Student: The target is a Streptomyces protein containing a translation elongation factor EFG/EF2 domain: MTTEPRTFPPRTLSAVKAVYARQAGCPSSFALAVADFEPRAEGVRFGTADTCTVPGWPDARVTELQEAFGSGVREELEEFATLNPGTTVAVAVVLRSIKVHEVDSHPRAFRQVGRQAVQNALAAAYGPPSTPWPRLS

The starting binder is a nanobody, with both chains numbered sequentially: EVQLVESGGGLVQAGESLRLSCAASGSLSGVFSMGWYRQPPGKQREGVAAIDNSGRTLYAESVKGRFAISKANAKNTVYLQMNSLRPEDTAVYYCKVSTIDDDYWGQGTQVTVSS

Predicted complex (target, then binder):
């Protein structure tokens, strides 16, 4: 097996979808997000597409959820980098869209779906998981 | 596929009440959120009230204490009781029902509140 350096992502991963839904929890939670993971020379950047809107919701509330998503992405990428020192993380993450449920969508749910989006991007980059990526959850 | 039937809109005078109904039918097993939006003349659509499967509710600040959302689970129907109506409540009111992947909207019902 070669020991060539790995960089995440190895190519643009478009339209990575993630869902976080816990309907019997305390509290109930719902978040859905679609994001692109684009290679960079170095570092992690987070952006939000202009089309990432929620009709009928105040802009400030939508921004709060977008920021929570970004926090979850950052946390999961940092955890991945710590557990996988042979892989360099150099990515621009662009949040393309979100879906909300009026009562059950809150920042905690969007933080969780941010973590799930990274997990899904890793699966897209490296194939179906036969060995799950390690976590500190 | 979910079908929505709205009723209860109309013309009323300020201070009066209306009750809107939205009956959902079709493939309802995945429905987890129901609610009401409105679009005032010349403005963007805005959220009014919503209810989740556990019965928890959320209201726009402008309608708290005046409007009440409720549902009849056995009938898959959501209601909006609108009390102490004001001219600024004039709008087309839309029922919204959500699953994990999809939102379904009613065609809207006009509510007009005159002075």
């Amino acid at each position: 097996m070669t020991t060539e350096p790995r960089t995440f992502p190895p190519r643009t991963l478009s339209a990575v979808k993630a869902v976080y839904a816990r309907q019997a929890g305390c509290p109930s939670s719902f978040a859905l997000a679609v994001a692109d993971f684009e290679p960079r020379a170095e570092g992690v950047r987070f952006g939000t597409a202009d089309t990432c809107t929620v009709p009928g919701w105040p802009d400030a509330r939508v921004t709060e959820l977008q920021e929570a998503f970004g926090s979850g992405v950052r946390e999961e990428l940092e955890e991945f980098a710590t557990l996988n020192p042979g892989t360099t993380v150099a990515v621009a993450v662009v949040l393309r869209s979100i879906k909300v449920h009026e009562v059950d969508s809150h920042p905690r749910a969007f933080r969780q779906v941010g973590r799930q989006a990274v997990q899904n991007a890793l699966a897209a980059a490296y194939g179906p998981p036969s060995t799950p990526w390690p976590r500190l959850s | 596929e979910v079908q929505l039937v709205e009723s209860g809109g109309g013309l009323v005078q300020a201070g009066e009440s209306l009750r809107l109904s939205c009956a959902a039918s079709g493939s309802l097993s995945g429905v987890f959120s129901m609610g009401w939006y409105r679009q005032p003349p010349g403005k963007q659509r805005e959220g009014v009230a919503a209810i989740d499967n556990s019965g928890r509710t959320l209201y726009a600040e402008s309608v708290k204490g005046r409007f009440a959302i409720s549902k009849a689970n056995a009938k898959n129907t959501v209601y909006l009781q609108m009390n102490s109506l004001r001219p600024e409540d004039t709008a087309v009111y839309y029922c919204k029902v959500s699953t994990i992947d999809d939102d379904y909207w009613g065609q809207g019902t006009q509510v007009t509140v005159s002075s």

Where does it sit?

Tutor: On the target's His101 to Asp104 loop, the neighbouring strands, and a second loop bearing Gly56 and Trp57. Binder Ser33, Tyr37, Ala50 and Lys96 surround target Glu102, while CDR3 reaches the strands. All structures and outcomes here are computed, with no experiment behind them.

Student: How does the binder fare with valine in place of Ile51 and glutamate in place of Asp101?

Tutor: Predicted affinity increases, so this becomes the parent, the design that further swaps build on. In CDR3, Glu101 keeps the salt bridge to target Lys17 and adds contact with target Leu32, plausibly through its extra reach. Binder Lys96 also gains packing against target Glu102, while position 51 still only grazes target Val103.

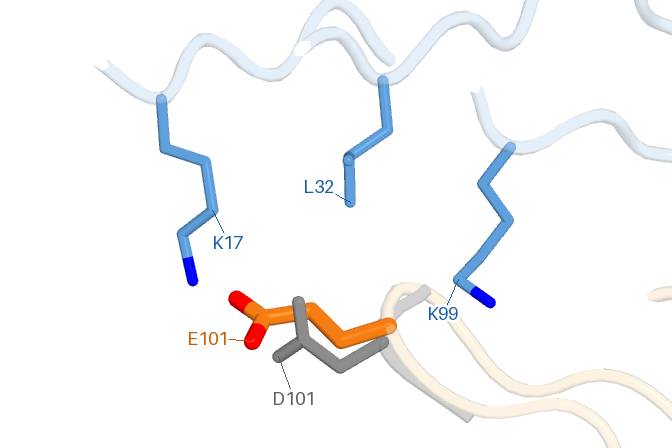
Glutamate (orange, new) in place of Asp101 (gray, old), with target Lys17, Leu32 and Lys99 in blue. In every panel, a dashed line is a polar contact in that particular model; the discussion ignores those that don't recur across predictions.

Student: What about valine in place of Ala50 and threonine in place of Asp52?

Tutor: The modelled interface deteriorates sharply, leaving no reliable pose. These CDR2 positions lie against target Glu102, Val103 and Asp104 in the parent, where branching near the backbone may fit poorly.

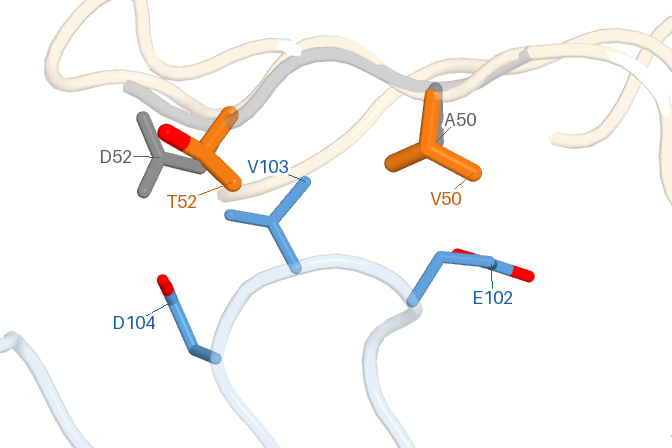
Val50 and Thr52 overlaid on the parent's pose, with target Glu102, Val103 and Asp104.

Student: And serine in place of Asp52, with aspartate in place of Glu101?

Tutor: Predicted affinity decreases greatly. Ser52 loses contact with target Asp104, and Asp101 with target Leu32, suggesting that both are too short. Binder Tyr37 also loses its hydrogen bond to target Trp57.

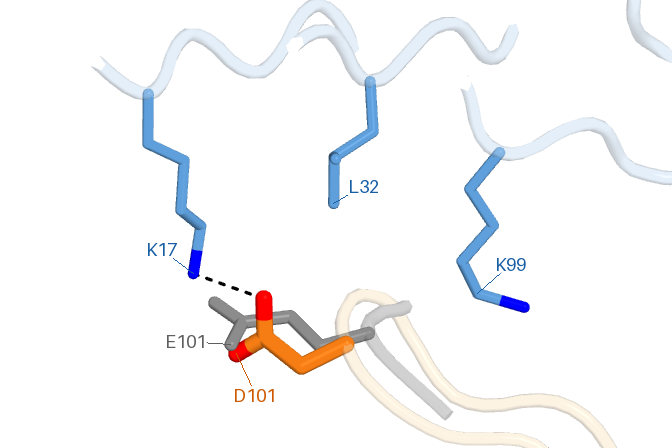
Aspartate in place of Glu101, with target Lys17, Leu32 and Lys99.

Student: What follows from isoleucine in place of Phe32 and asparagine in place of Arg56?

Tutor: The pair is predicted to diminish binding. In CDR1, Ile32 preserves the contacts with target Gln23 and His101. Neutral Asn56, however, gives up the salt bridge to target Asp104 and most contact with target Val103, and binder Glu101 leaves target Leu32.

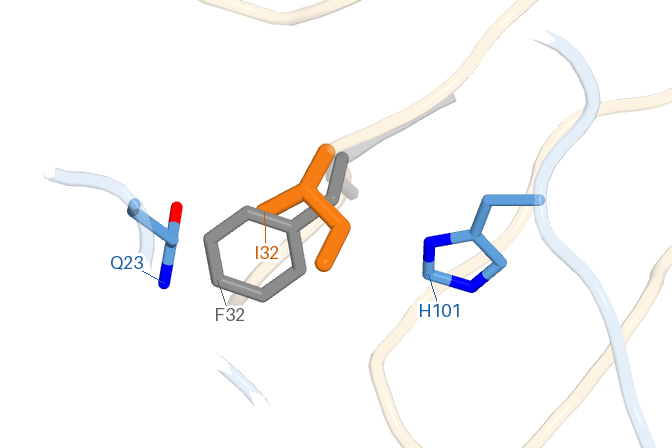
Isoleucine in place of Phe32, with target Gln23 and His101.

Student: How about valine in place of Phe32 and phenylalanine in place of Val51?

Tutor: Predicted affinity decreases steeply, with no dependable pose. The binder loses a ring beside target His101 and gains one at a position that hardly meets the target. Either could be responsible.

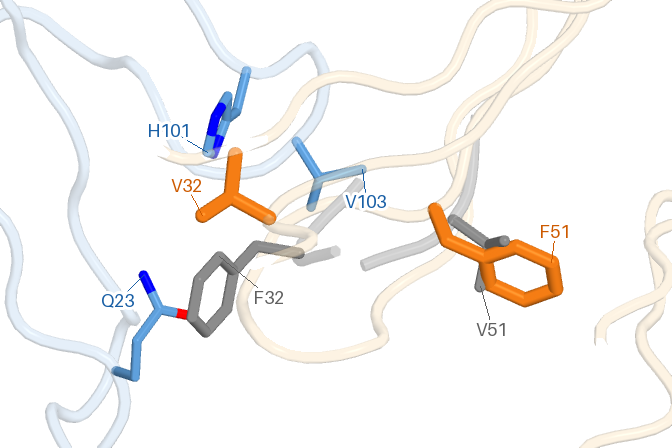
Val32 and Phe51 overlaid on the parent's pose, with target Gln23, His101 and Val103.

Student: And leucine in place of Phe32, with proline in place of Ser33?

Tutor: The modelled interface deteriorates badly, and the binder's placement becomes uncertain. Proline lacks the hydroxyl that Ser33 offers target Glu102, and may also distort CDR1.

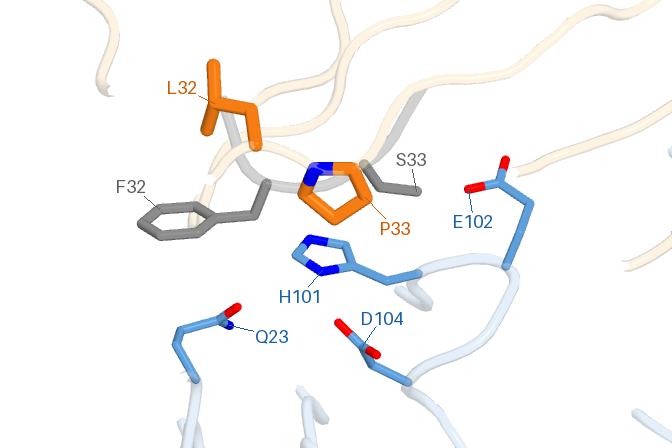
Leu32 and Pro33, with target Gln23, His101, Glu102 and Asp104.

Student: What about leucine in place of Val51 and asparagine in place of Asp52?

Tutor: This trial is predicted to boost binding, and it becomes the parent. Asp52 holds a negative charge near target Asp104, whereas the similarly sized, neutral Asn52 hydrogen-bonds to it, probably relieving repulsion. Leu51 still only brushes target Val103. Binder Ser33 gains a hydrogen bond to the backbone of target Glu102, and binder Glu101 reaches target Val19, although binder Arg56 loses its salt bridge.

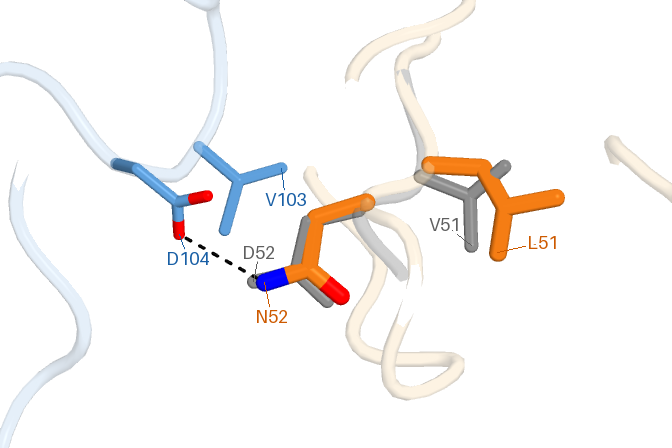
Leu51 and Asn52, with target Val103 and Asp104.

Student: What happens with methionine in place of Ala50 and lysine in place of Leu51?

Tutor: Predicted affinity decreases. Both positions keep their contacts and some packing appears elsewhere, but binder Ser33 loses target His101 and both hydrogen bonds to target Glu102. The larger methionine may disturb that arrangement.

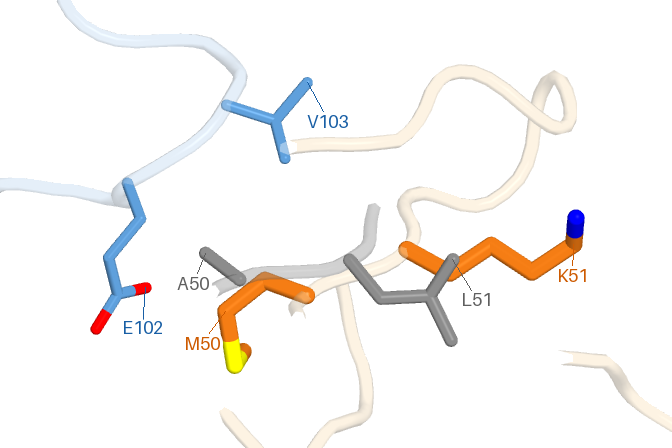
Met50 and Lys51, with target Glu102 and Val103.

Student: And isoleucine in place of Thr57, with methionine in place of Asp103?

Tutor: Predicted affinity is essentially unchanged, so the parent stays. Position 57 makes no lasting target contact either way. Met103 trades a salt bridge with target Lys99 for packing against it, suggesting that this charge pair is replaceable.

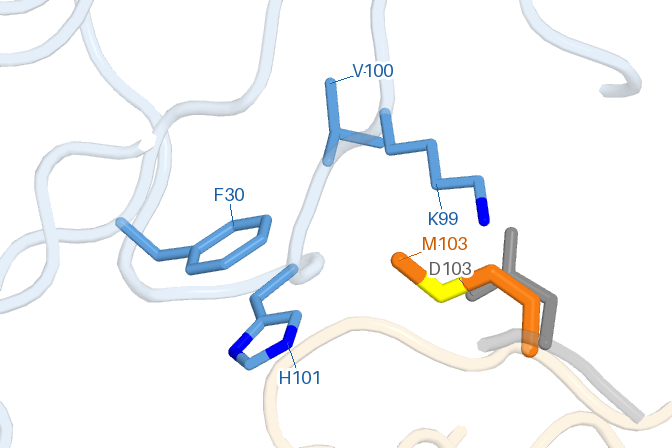
Methionine in place of Asp103, with target Phe30, Lys99, Val100 and His101.

Student: How about lysine in place of Ser33 and tyrosine in place of Ser98?

Tutor: These swaps are predicted to diminish binding greatly, and no credible pose emerges. In the parent, Ser33 bonds to target Glu102 and Ser98 skims target Val100 and His101, so large replacements may crowd that stretch.

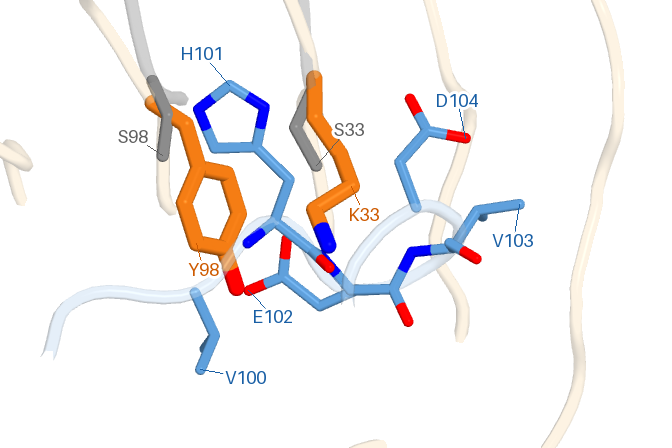
Lys33 and Tyr98 overlaid on the parent's pose, with target Val100 through Asp104.

Student: What of isoleucine in place of Ala50 and phenylalanine in place of Ile100?

Tutor: The modelled interface deteriorates severely, without a trustworthy pose. Bulk at 50 may crowd target Glu102, and a ring at 100 might upset that position's backbone hydrogen bond to target His101.

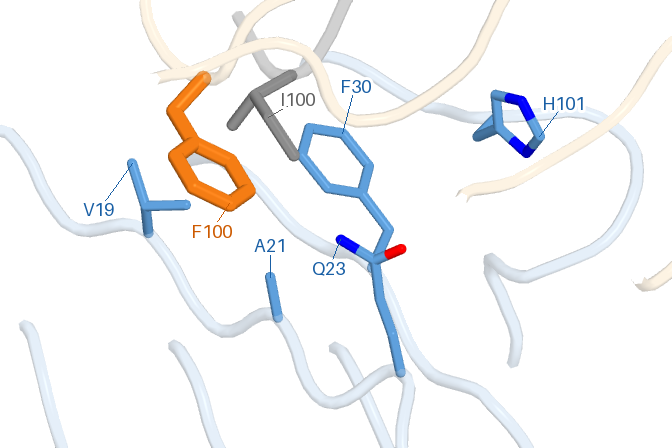
Phenylalanine in place of Ile100, with target Val19, Ala21, Gln23, Phe30 and His101.

Student: And leucine in place of Asn52, with aspartate in place of Glu101?

Tutor: Predicted affinity decreases sharply, and the pose is unresolved. Leucine's side chain cannot hydrogen-bond to target Asp104, and aspartate probably falls short of target Val19 and Leu32.

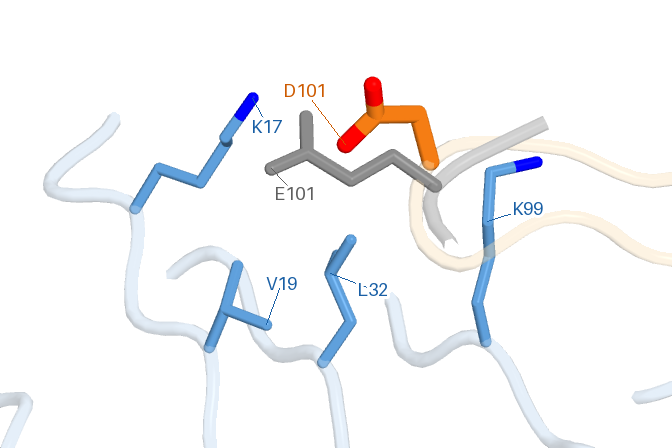
Asp101 overlaid on the parent's pose, with target Lys17, Val19, Leu32 and Lys99.

Student: What about leucine in place of Ser33 and asparagine in place of Lys96?

Tutor: Together they are predicted to diminish binding severely, with no convincing placement. They remove a hydroxyl and a positive charge that both engage target Glu102, probably leaving its carboxylate short of partners.

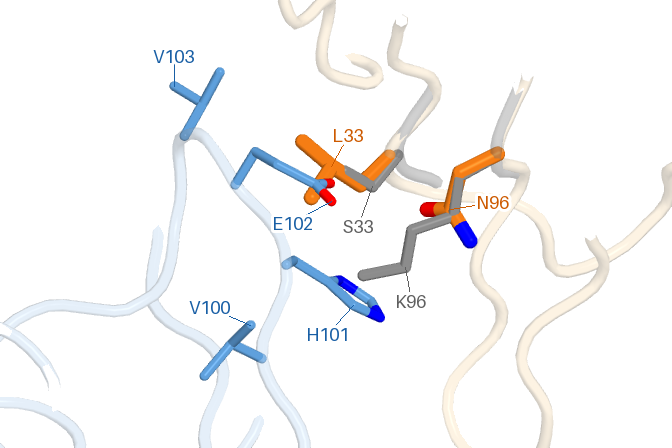
Leu33 and Asn96 overlaid on the parent's pose, with target Val100 through Val103.

Student: How do threonine in place of Ser33 and lysine in place of Arg56 fare?

Tutor: The modelled interface deteriorates greatly. Lys56 still rests against target Val103. Thr33 touches target His101 and Glu102 but makes neither of serine's hydrogen bonds, perhaps because its methyl group redirects the hydroxyl. Some packing is gained elsewhere, but binder Glu101 loses target Val19 and Leu32.

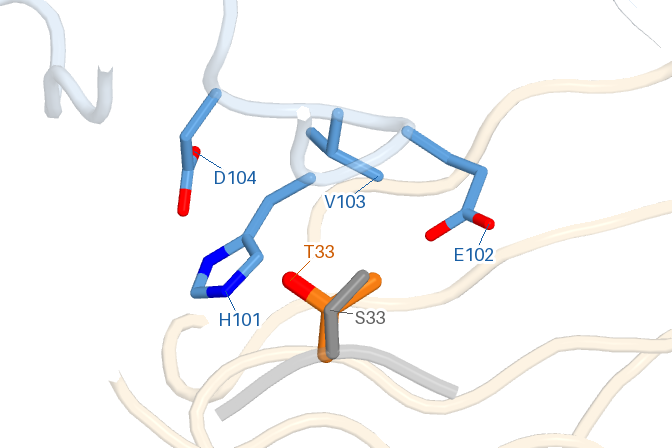
Threonine in place of Ser33, with target His101 through Asp104.

Student: And tyrosine in place of Leu51, with asparagine in place of Lys96?

Tutor: There is a large decrease in predicted affinity, and no settled pose. Asparagine cannot replace lysine's salt bridge to target Glu102, though the ring at 51 may contribute too.

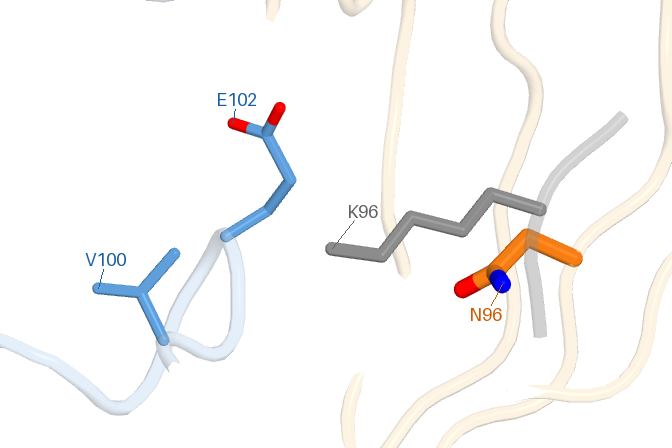
Asparagine in place of Lys96, with target Val100 and Glu102.

Student: What happens with tyrosine in place of Ala50 and glycine in place of Ser98?

Tutor: Predicted affinity decreases steeply. Tyr50 still meets target Glu102, while Gly98 loses serine's faint contacts. Despite gains elsewhere in CDR3, binder Tyr37 loses its hold on target Gly56 and Trp57, and binder Ser33 its bond to the backbone of target Glu102. The new ring may displace these neighbours.

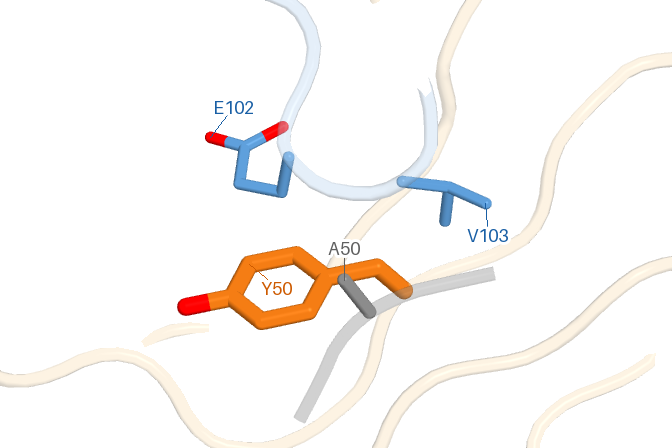
Tyrosine in place of Ala50, with target Glu102 and Val103.

Student: And glycine in place of Ala50, with leucine in place of Ile100?

Tutor: The modelled interface improves, and both swaps are kept. Gly50 only skims target Glu102 and Val103, possibly leaving more room for the polar contacts there. Leu100 lies against target Phe30, whereas Ile100 makes a backbone hydrogen bond to target His101. Either swap could supply the gain.

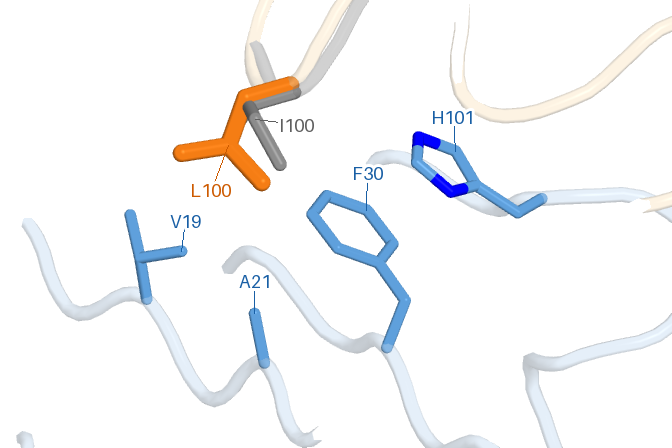
Leucine in place of Ile100, with target Val19, Ala21, Phe30 and His101.

Student: Which design is best overall?

Tutor: That one, with a confidently modelled interface and predicted binding far better than at the start. It carries Gly50, Leu51, Asn52, Leu100 and Glu101: EVQLVESGGGLVQAGESLRLSCAASGSLSGVFSMGWYRQPPGKQREGVAGLNNSGRTLYAESVKGRFAISKANAKNTVYLQMNSLRPEDTAVYYCKVSTLEDDYWGQGTQVTVSS

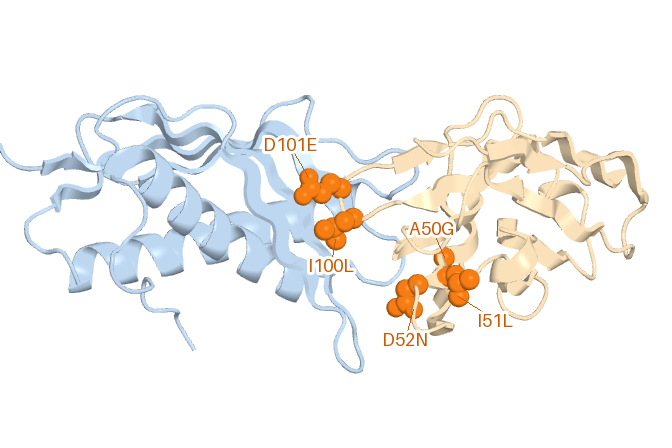
The final complex, with the target pale blue, the binder pale orange and side chains changed from the start as orange spheres.

Student: So what does this target want from a binder?

Tutor: The swaps come in pairs, so individual preferences are inferences. The predictions favor surrounding target Glu102 with hydrogen-bond donors and a positive charge, supplied by binder Ser33, Tyr37 and Lys96, with a tiny residue at 50. Binder Tyr37 and the backbone of binder Gly47 also hold the target's Gly56 loop.

They favor a neutral amide at binder position 52 facing target Asp104, leucine at 100 against target Phe30, and glutamate at 101, long enough to pair with target Lys17 while touching target Val19 and Leu32. On the binder, they disfavor bulk at 50, aromatic rings at 51, a negative charge at 52, shortening Glu101, and replacing Lys96 or Ser33, even when serine only becomes threonine.